Nanobody substitutions against an RNA 2',3'-cyclic phosphodiesterase

Target, the enzyme (or possibly one domain of it) from a Gammaproteobacteria bacterium: MSSDNTTRLFFALWPDPATRKRLTALQHTFSGQPGRFNHPHDLHTTLVFLGPVEAERMECVIAAAERVSPHPFSLLLDRCETWKKPRILCCTPATTPPPLTQLVTELEKALSGCGFEPEKRRYTPHVTLARKVQAEAGGQLAQPFSWQVEGFVLAGSGGQGPGPRYRILKKWRADS

Starting nanobody (VHH): EVQLVESGGGLVQAGGSLRLSCVASGITSGLNNMAWYRQPPGNERDWVATISDLIISYADSVKGRFTVSRDNAKNTLYLQMNSLEPEDTATYYCWDIDREIWGQGTLVTVSS

Predicted structure:
Amino acid sequence: MSSDNTTRLFFALWPDPATRKRLTALQHTFSGQPGRFNHPHDLHTTLVFLGPVEAERMECVIAAAERVSPHPFSLLLDRCETWKKPRILCCTPATTPPPLTQLVTELEKALSGCGFEPEKRRYTPHVTLARKVQAEAGGQLAQPFSWQVEGFVLAGSGGQGPGPRYRILKKWRADS
Amino acid sequence: EVQLVESGGGLVQAGGSLRLSCVASGITSGLNNMAWYRQPPGNERDWVATISDLIISYADSVKGRFTVSRDNAKNTLYLQMNSLEPEDTATYYCWDIDREIWGQGTLVTVSS
């Protein structure tokens, strides 16, 4: 793996402070269980994972994202569940809003011009709360909450140790 | 000082029911984020159920058979255990998530 000329990148929805606080409270509710809880400032919903991206391709990636015209939407998070195969505890919406599906589709289409193939699996939005979980925790939230989504970001891997693993490289706001 | 004391354990035949209580003393603000754990003989503590204002959640092995609840007027956490199986044999502990304190445990033995 080349370390000098590539950065692991992904496009994501990044929670505002109020949404992050609600997600962090859910993490705390489960904190006595085995697993590795994500840093609160790493909580996100992935849109498109790019993997290692060479510096020479960065301009194309950014230009592709600028061609996308996202609309604001509300993402209603209403449950937690454990996904067995990746061994994660996550917070999920009951339904995927059509504007979210459209955003992912438009990003994938624009990014194909930079040589990134669309994901073959169905897009399933979620916020990973913890990894390497053993218990199958989950349940319906007593008070579902809405994440008001007003844009998306390009994020990269960068950190090691106890602090956040990701950094935001660029943001795009939705126009109403 | 806050202390948690479990009670209600005992010997029960398979298919039976028990209700565990966890009474908190030294509390002025009531119970919030609480959990039940169990430790089978010779094994580590396993999560059983969690209750908070945000969510009620159960381990898959107990879903449909166990119900967690709390009564903040009495500062008491409950675990109603129905359709007990020999695999439910364990010492049951309550855990106050916010205060990070354990109760002393109550033994449940389920005979076949």

The site comprised a target helix bearing A25, L26, H28, T29 and F30, the adjoining loop at G32 and Q33, and a second loop from A135 to A142. The binder's CDR2 lay across the helix and second loop, its CDR3 met H28 and T29, and its framework residues Y37 and W47 reached Q33. Numbering runs sequentially along each chain and follows no antibody scheme.

All structures and binding outcomes here were computed, and none was measured. Each candidate was made from the best design so far, called the parent, and compared with it. Substitutions always refer to the binder.

Predicted binding after I to Y at position 56, in CDR2, was far weaker. I56 had only grazed the target's G138 and G139, and with tyrosine the binder could not be placed reliably. So little contact hardly explained the loss, although a bulky ring may have disturbed the CDR2 loop.

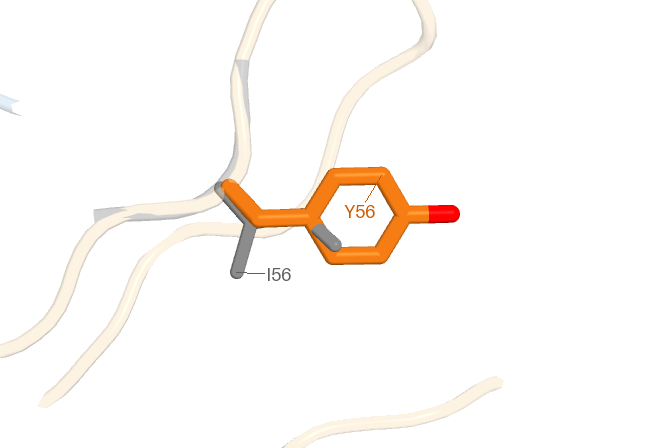
I to Y at position 56, with the old side chain gray and the new one orange; target residues, blue in these close-ups, are too distant to appear. These views use one predicted model apiece and draw its polar contacts as dashes; a bond that most other predictions lack is treated as absent in the text.

The modelled interface for L to N at position 54 with I to T at position 55 was far worse than the parent's, and the pose was uncertain. L54 had rested on the target's A25 and L26, and I55 on F30, C80 and G139 to L141. Small polar side chains probably suited this largely hydrophobic surface poorly, though the two effects could not be separated.

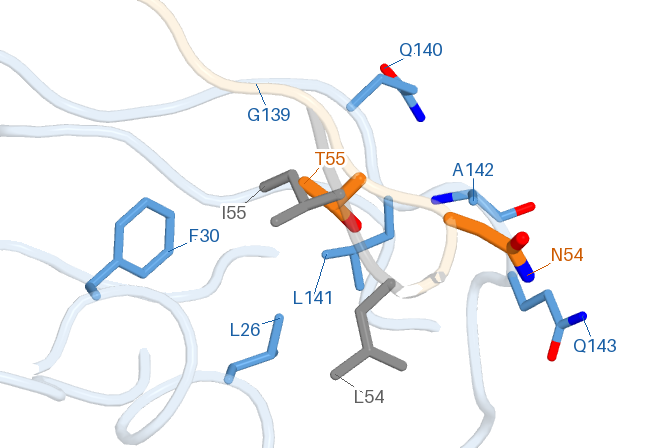
L to N at position 54 and I to T at position 55, overlaid on the parent's pose near target L26, F30 and L141.

With S to D at position 57, the binder was predicted to bind far worse, and no dependable complex emerged. This CDR2 serine had lain against the target's F30 and hydrogen-bonded to the backbone of G138. Aspartate lacks the donor hydroxyl and would presumably have put a charge beside an aromatic ring.

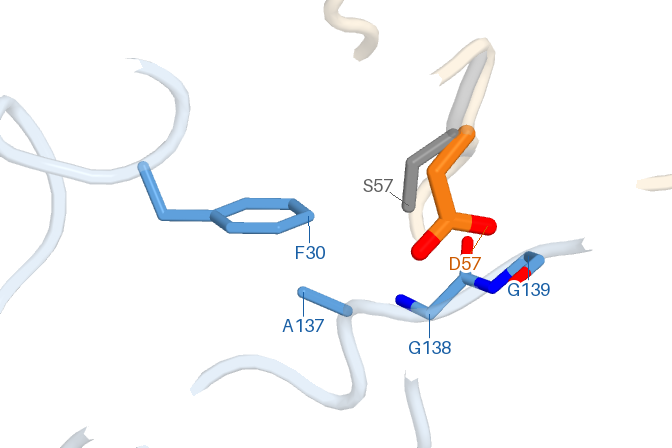
S to D at position 57, overlaid on the parent's pose beside target F30 and G138.

Computed binding after T to A at position 50, in CDR2, was stronger. Threonine had brushed the target's T29 and Q33, whereas alanine brushed only T29. The gains came nearby, where the binder's S52 and I55 now pressed against T29, suggesting that the smaller residue let the helix settle closer. This candidate became the parent.

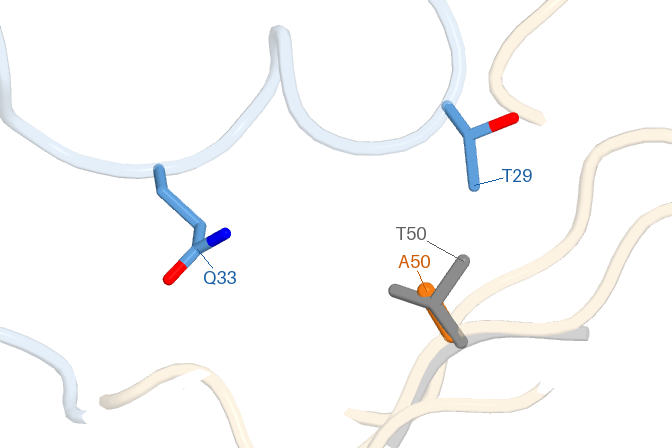
T to A at position 50, with target T29 and Q33.

The predicted interface for I to V at position 55 was worse than the parent's. Valine kept the target's T29, F30 and L141 and picked up L26, but lost C80, G139 and Q140. Being one carbon shorter, it apparently could not span the same surface.

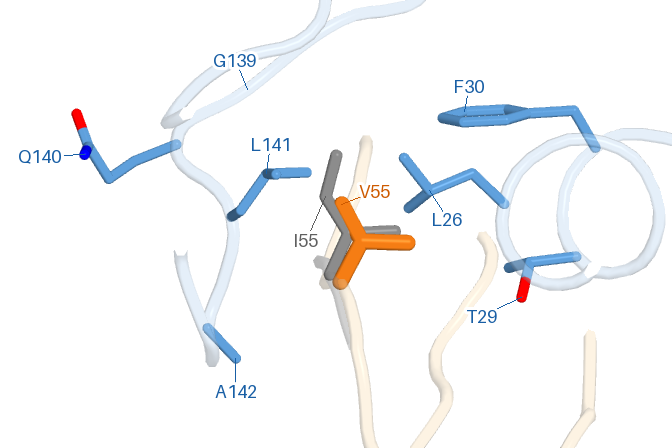
I to V at position 55, among target L26, T29, F30 and G139 to A142.

Given A to N at position 50, the binder was expected to bind worse. Asparagine replaced a glancing contact with a hydrogen bond to the backbone of the target's T29. That bond may not have repaid the cost of fitting a larger, polar group where threonine had also done worse than alanine.

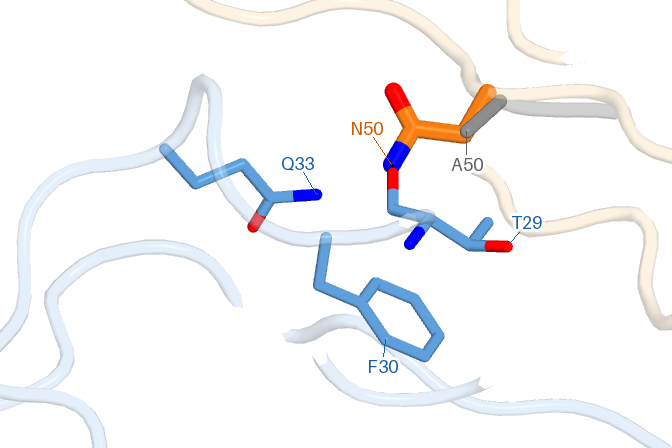
A to N at position 50, with target T29, F30 and Q33.

Modelled binding after I to L at position 55 with A to V at position 59 was weaker. Leucine held the target's T29, F30 and L141 but, like valine, missed C80, G139 and Q140. V59 skimmed A135 and E136, where alanine had made no lasting contact. The binder's D60 gained a backbone hydrogen bond with E136, while its N33 lost a hydrogen bond to T29 and its W47 left A135. Neither substitution could be blamed individually.

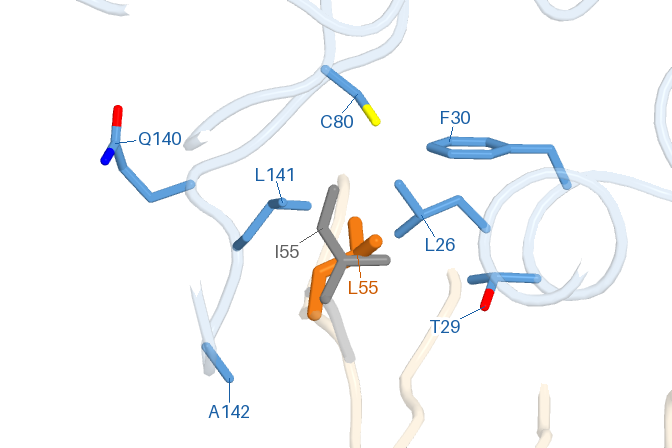
I to L at position 55, with target T29, F30, C80 and L141.

The computed interface for D to T at position 53 with Y to R at position 58 was far worse than the parent's and had no trustworthy pose. Both CDR2 residues had been peripheral, D53 near the target's A142 and Y58 near E136 to G138. These light contacts did not account for the result.

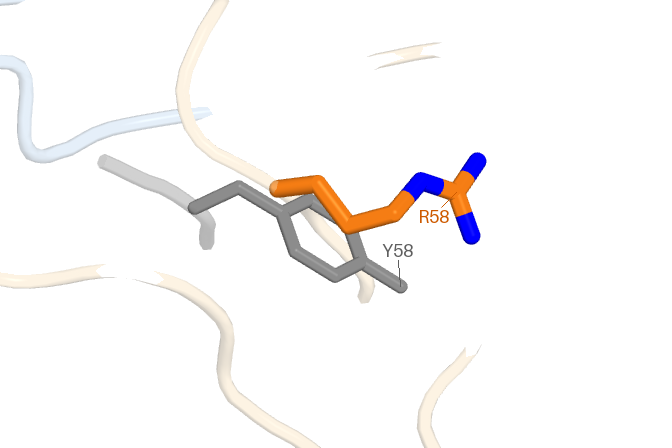
Y to R at position 58, with no target residue near enough to draw.

With S to T at position 52 and L to I at position 54, the binder was predicted to bind far worse, and its placement became uncertain. S52 had hydrogen-bonded to the target's T29, and the backbone of L54 had bonded with that of A142. Both replacements branch at the first side-chain carbon, so either might have crowded the loop that made those bonds.

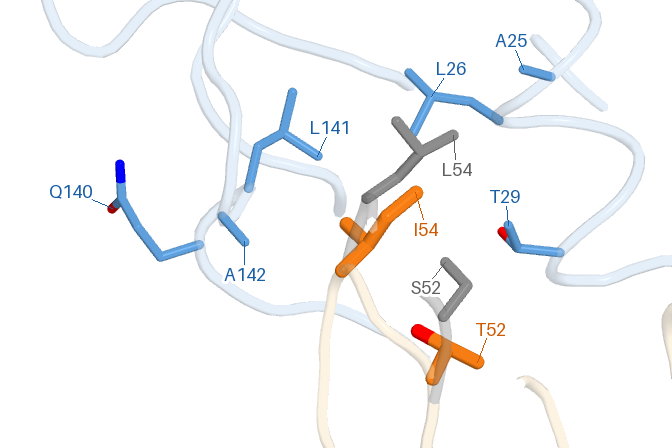
S to T at position 52 and L to I at position 54, near target A25, L26, T29 and A142.

Predicted binding after A to G at position 50 was far weaker, with no reliable pose. Alanine's faint contact with the target's T29 seemed too little to explain this, but glycine may have loosened the backbone or left a gap. Of the four residues compared here, alanine fared best, so smaller helped only up to a point.

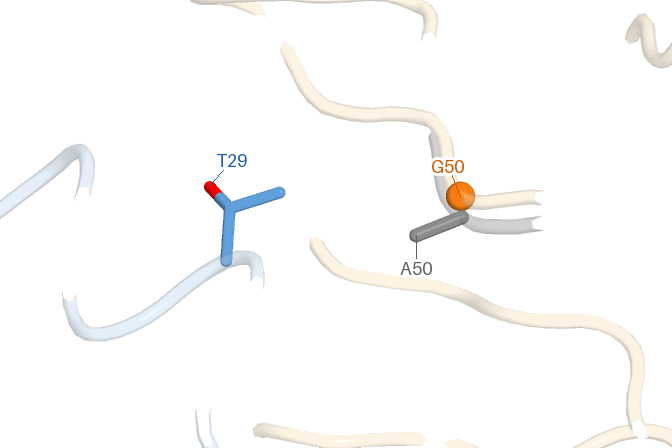
A to G at position 50, beside target T29.

The modelled interface for S to Q at position 52 was far worse than the parent's, and the binder's position was left in doubt. Serine had sat against the target's T29 while hydrogen-bonding to it. Glutamine can also form hydrogen bonds but was probably too long, consistent with a tight space that the earlier threonine might also have crowded.

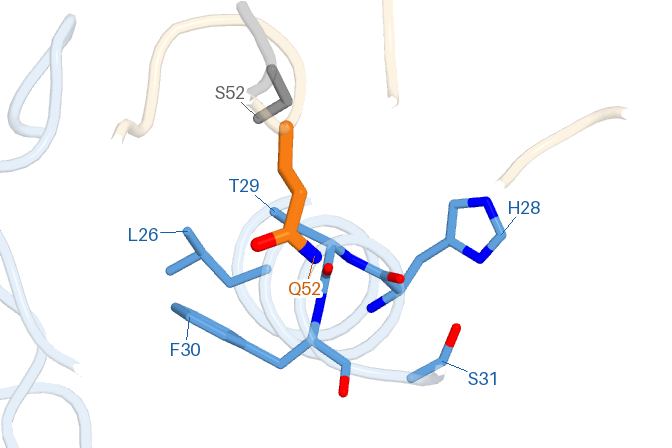
S to Q at position 52, overlaid on the parent's pose near target L26 and H28 to S31.

Given I to L at position 55 and I to T at position 56, the binder was expected to bind far worse, and no credible complex was found. I55 had reached broadly between the target's helix and second loop, while I56 only edged G138 and G139. Leucine had now appeared in two poorer candidates, but never alone, so its share remained unclear.

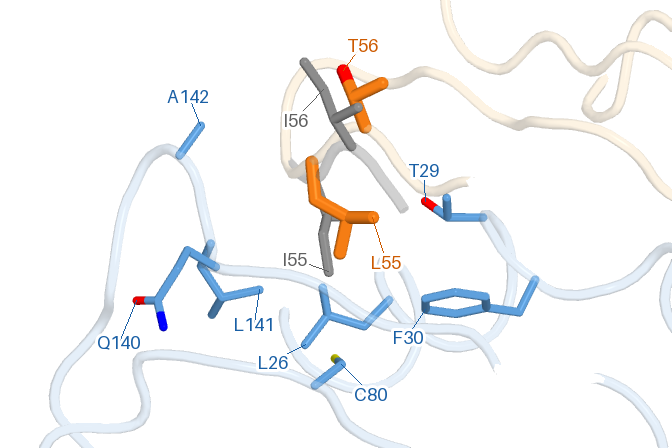
I to L at position 55 and I to T at position 56, near target F30, C80 and L141.

Computed binding after L to M at position 54 was stronger. Methionine kept leucine's contacts with the target's A25 and L26 and the backbone bond with A142, and extended to R22 and F145. The binder's N33 also came to rest on H28. A long, flexible, unbranched hydrophobic chain seemed to fit this patch better. This candidate became the parent.

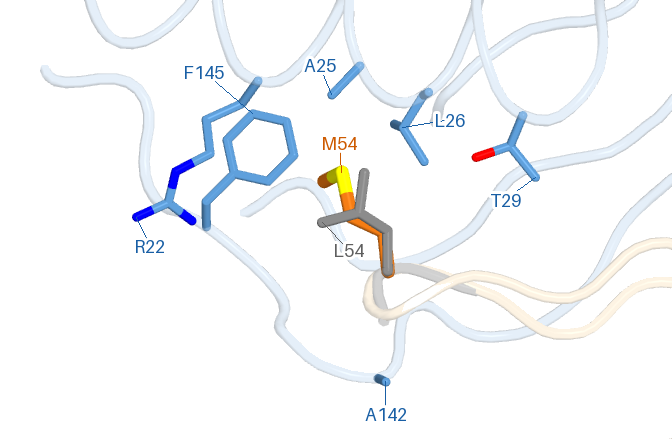
L to M at position 54, with target R22, A25, L26, A142 and F145.

The predicted interface for I to L at position 97, in CDR3, was worse than the parent's. Both side chains lay against the target's H28 and T29, so the contacts offered no explanation.

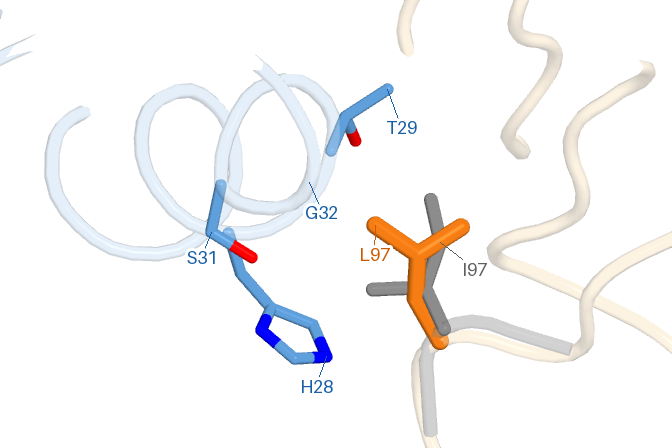
I to L at position 97, beside target H28, T29, S31 and G32.

With N to V at position 33 and D to Y at position 98, the binder was predicted to bind far worse and had no dependable pose. N33, in CDR1, had touched the target's H28 and hydrogen-bonded to T29, while D98, in CDR3, had hydrogen-bonded to H28. The pair thus changed two polar links to the helix at once.

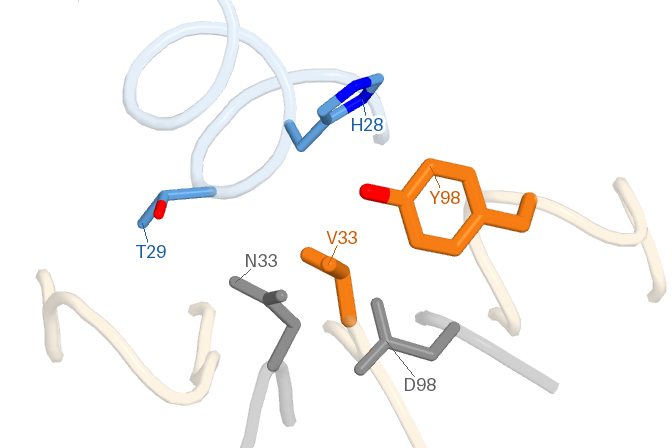
N to V at position 33 and D to Y at position 98, with target H28 and T29.

Modelled binding after D to Y at position 98 alone was far weaker, again without a reliable pose. This substitution was therefore enough to produce a loss like the pair's. A compact carboxylate suits a histidine partner, and the large tyrosine ring probably could not reproduce the bond to the target's H28.

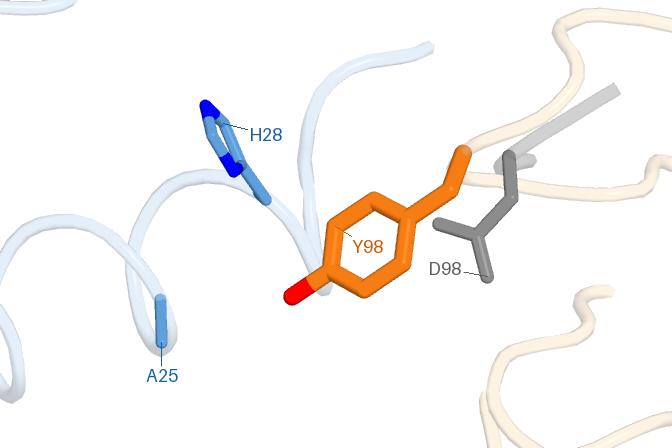
D to Y at position 98, near target A25 and H28.

The computed interface for N to V at position 33 alone was worse than the parent's. Valine lay against the target's H28 and T29 but could not hydrogen-bond to T29, and the binder's I97 lost touch with that residue too. In this background, the nonpolar contact apparently did not make up for those losses.

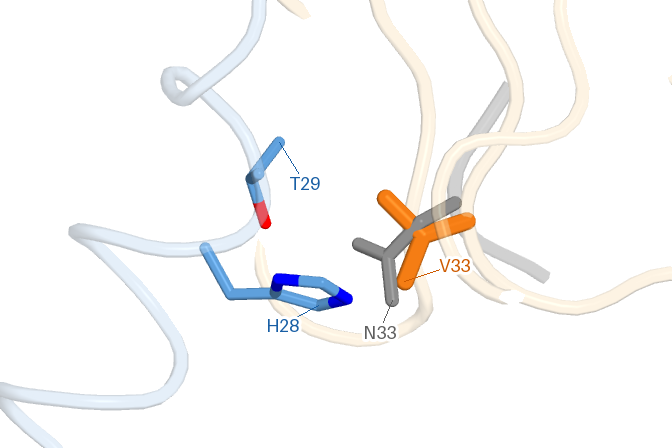
N to V at position 33, with target H28 and T29.

Given N to V at position 33 and I to T at position 56, the binder was predicted to bind far better. V33 gave up asparagine's hydrogen bond but now covered the target's A25 as well as H28 and T29. T56 lightly met T29 and F30, whereas isoleucine had been near G138 and G139. The binder's D53 gained a salt bridge with R22, its A50 closed on T29, and its W47 traded A137 for G32. Its Y37 lost a hydrogen bond to G32, and its S52 no longer pressed on T29 but stayed hydrogen-bonded to it.

These changes suggested a shifted pose. Since V33 alone had done worse, T56 made the difference in that background, perhaps by permitting the shift. It was never tried alone, however, and had fared badly beside L55. Both substitutions were kept.

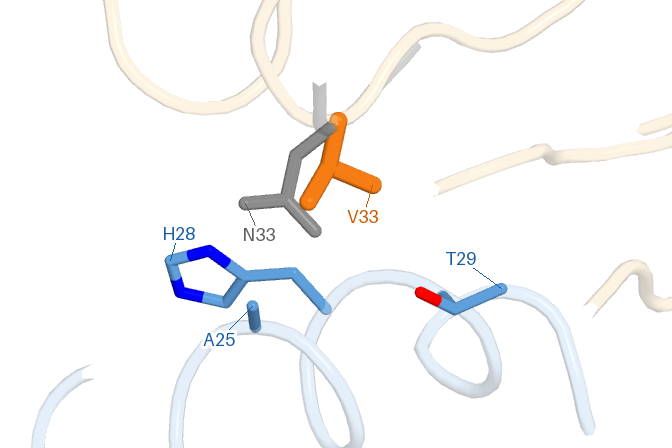
N to V at position 33, with the parent overlaid on the new pose beside target A25, H28 and T29.

That candidate was the best overall, with a confidently modelled interface and predicted binding far stronger than at the start. It carried N to V at position 33, T to A at position 50, L to M at position 54 and I to T at position 56.

Final nanobody: EVQLVESGGGLVQAGGSLRLSCVASGITSGLNVMAWYRQPPGNERDWVAAISDMITSYADSVKGRFTVSRDNAKNTLYLQMNSLEPEDTATYYCWDIDREIWGQGTLVTVSS

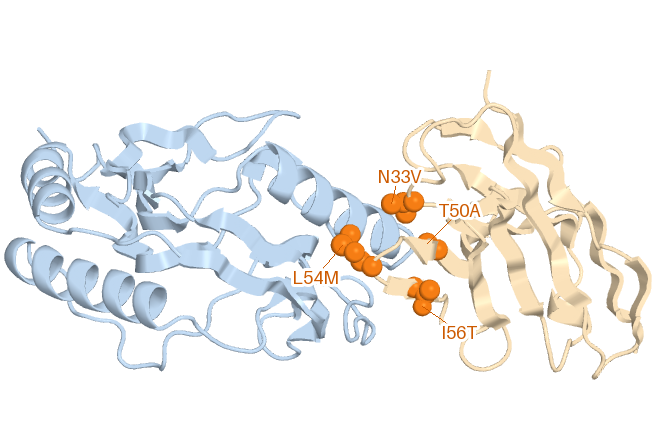
The whole final complex, with the target pale blue, the binder pale orange and side chains that differ from the start as orange spheres.

The predictions favored a binder with a hydrophobic CDR2 core: long, flexible M54 reaching the target's L26 and F145, and I55 covering F30 and L141. Around the target's T29 they favored small side chains, with alanine at binder position 50 and hydrogen-bonding serine at 52. At the target's H28 they favored I97 for packing and D98 for a hydrogen bond. V33 was favored only alongside T56, a pairing in which D53 met the target's R22. In the final model, the binder's W47, S57 and Y58 also held the target's Q33, and its K63 bonded to the backbone of E136.

The predictions argued against glycine or larger polar residues at binder position 50, a long side chain at 52, shortening 55, leucine at 97, a negative charge at 57, and tyrosine at 56 or 98. Making 54 and 55 polar together was also disfavored.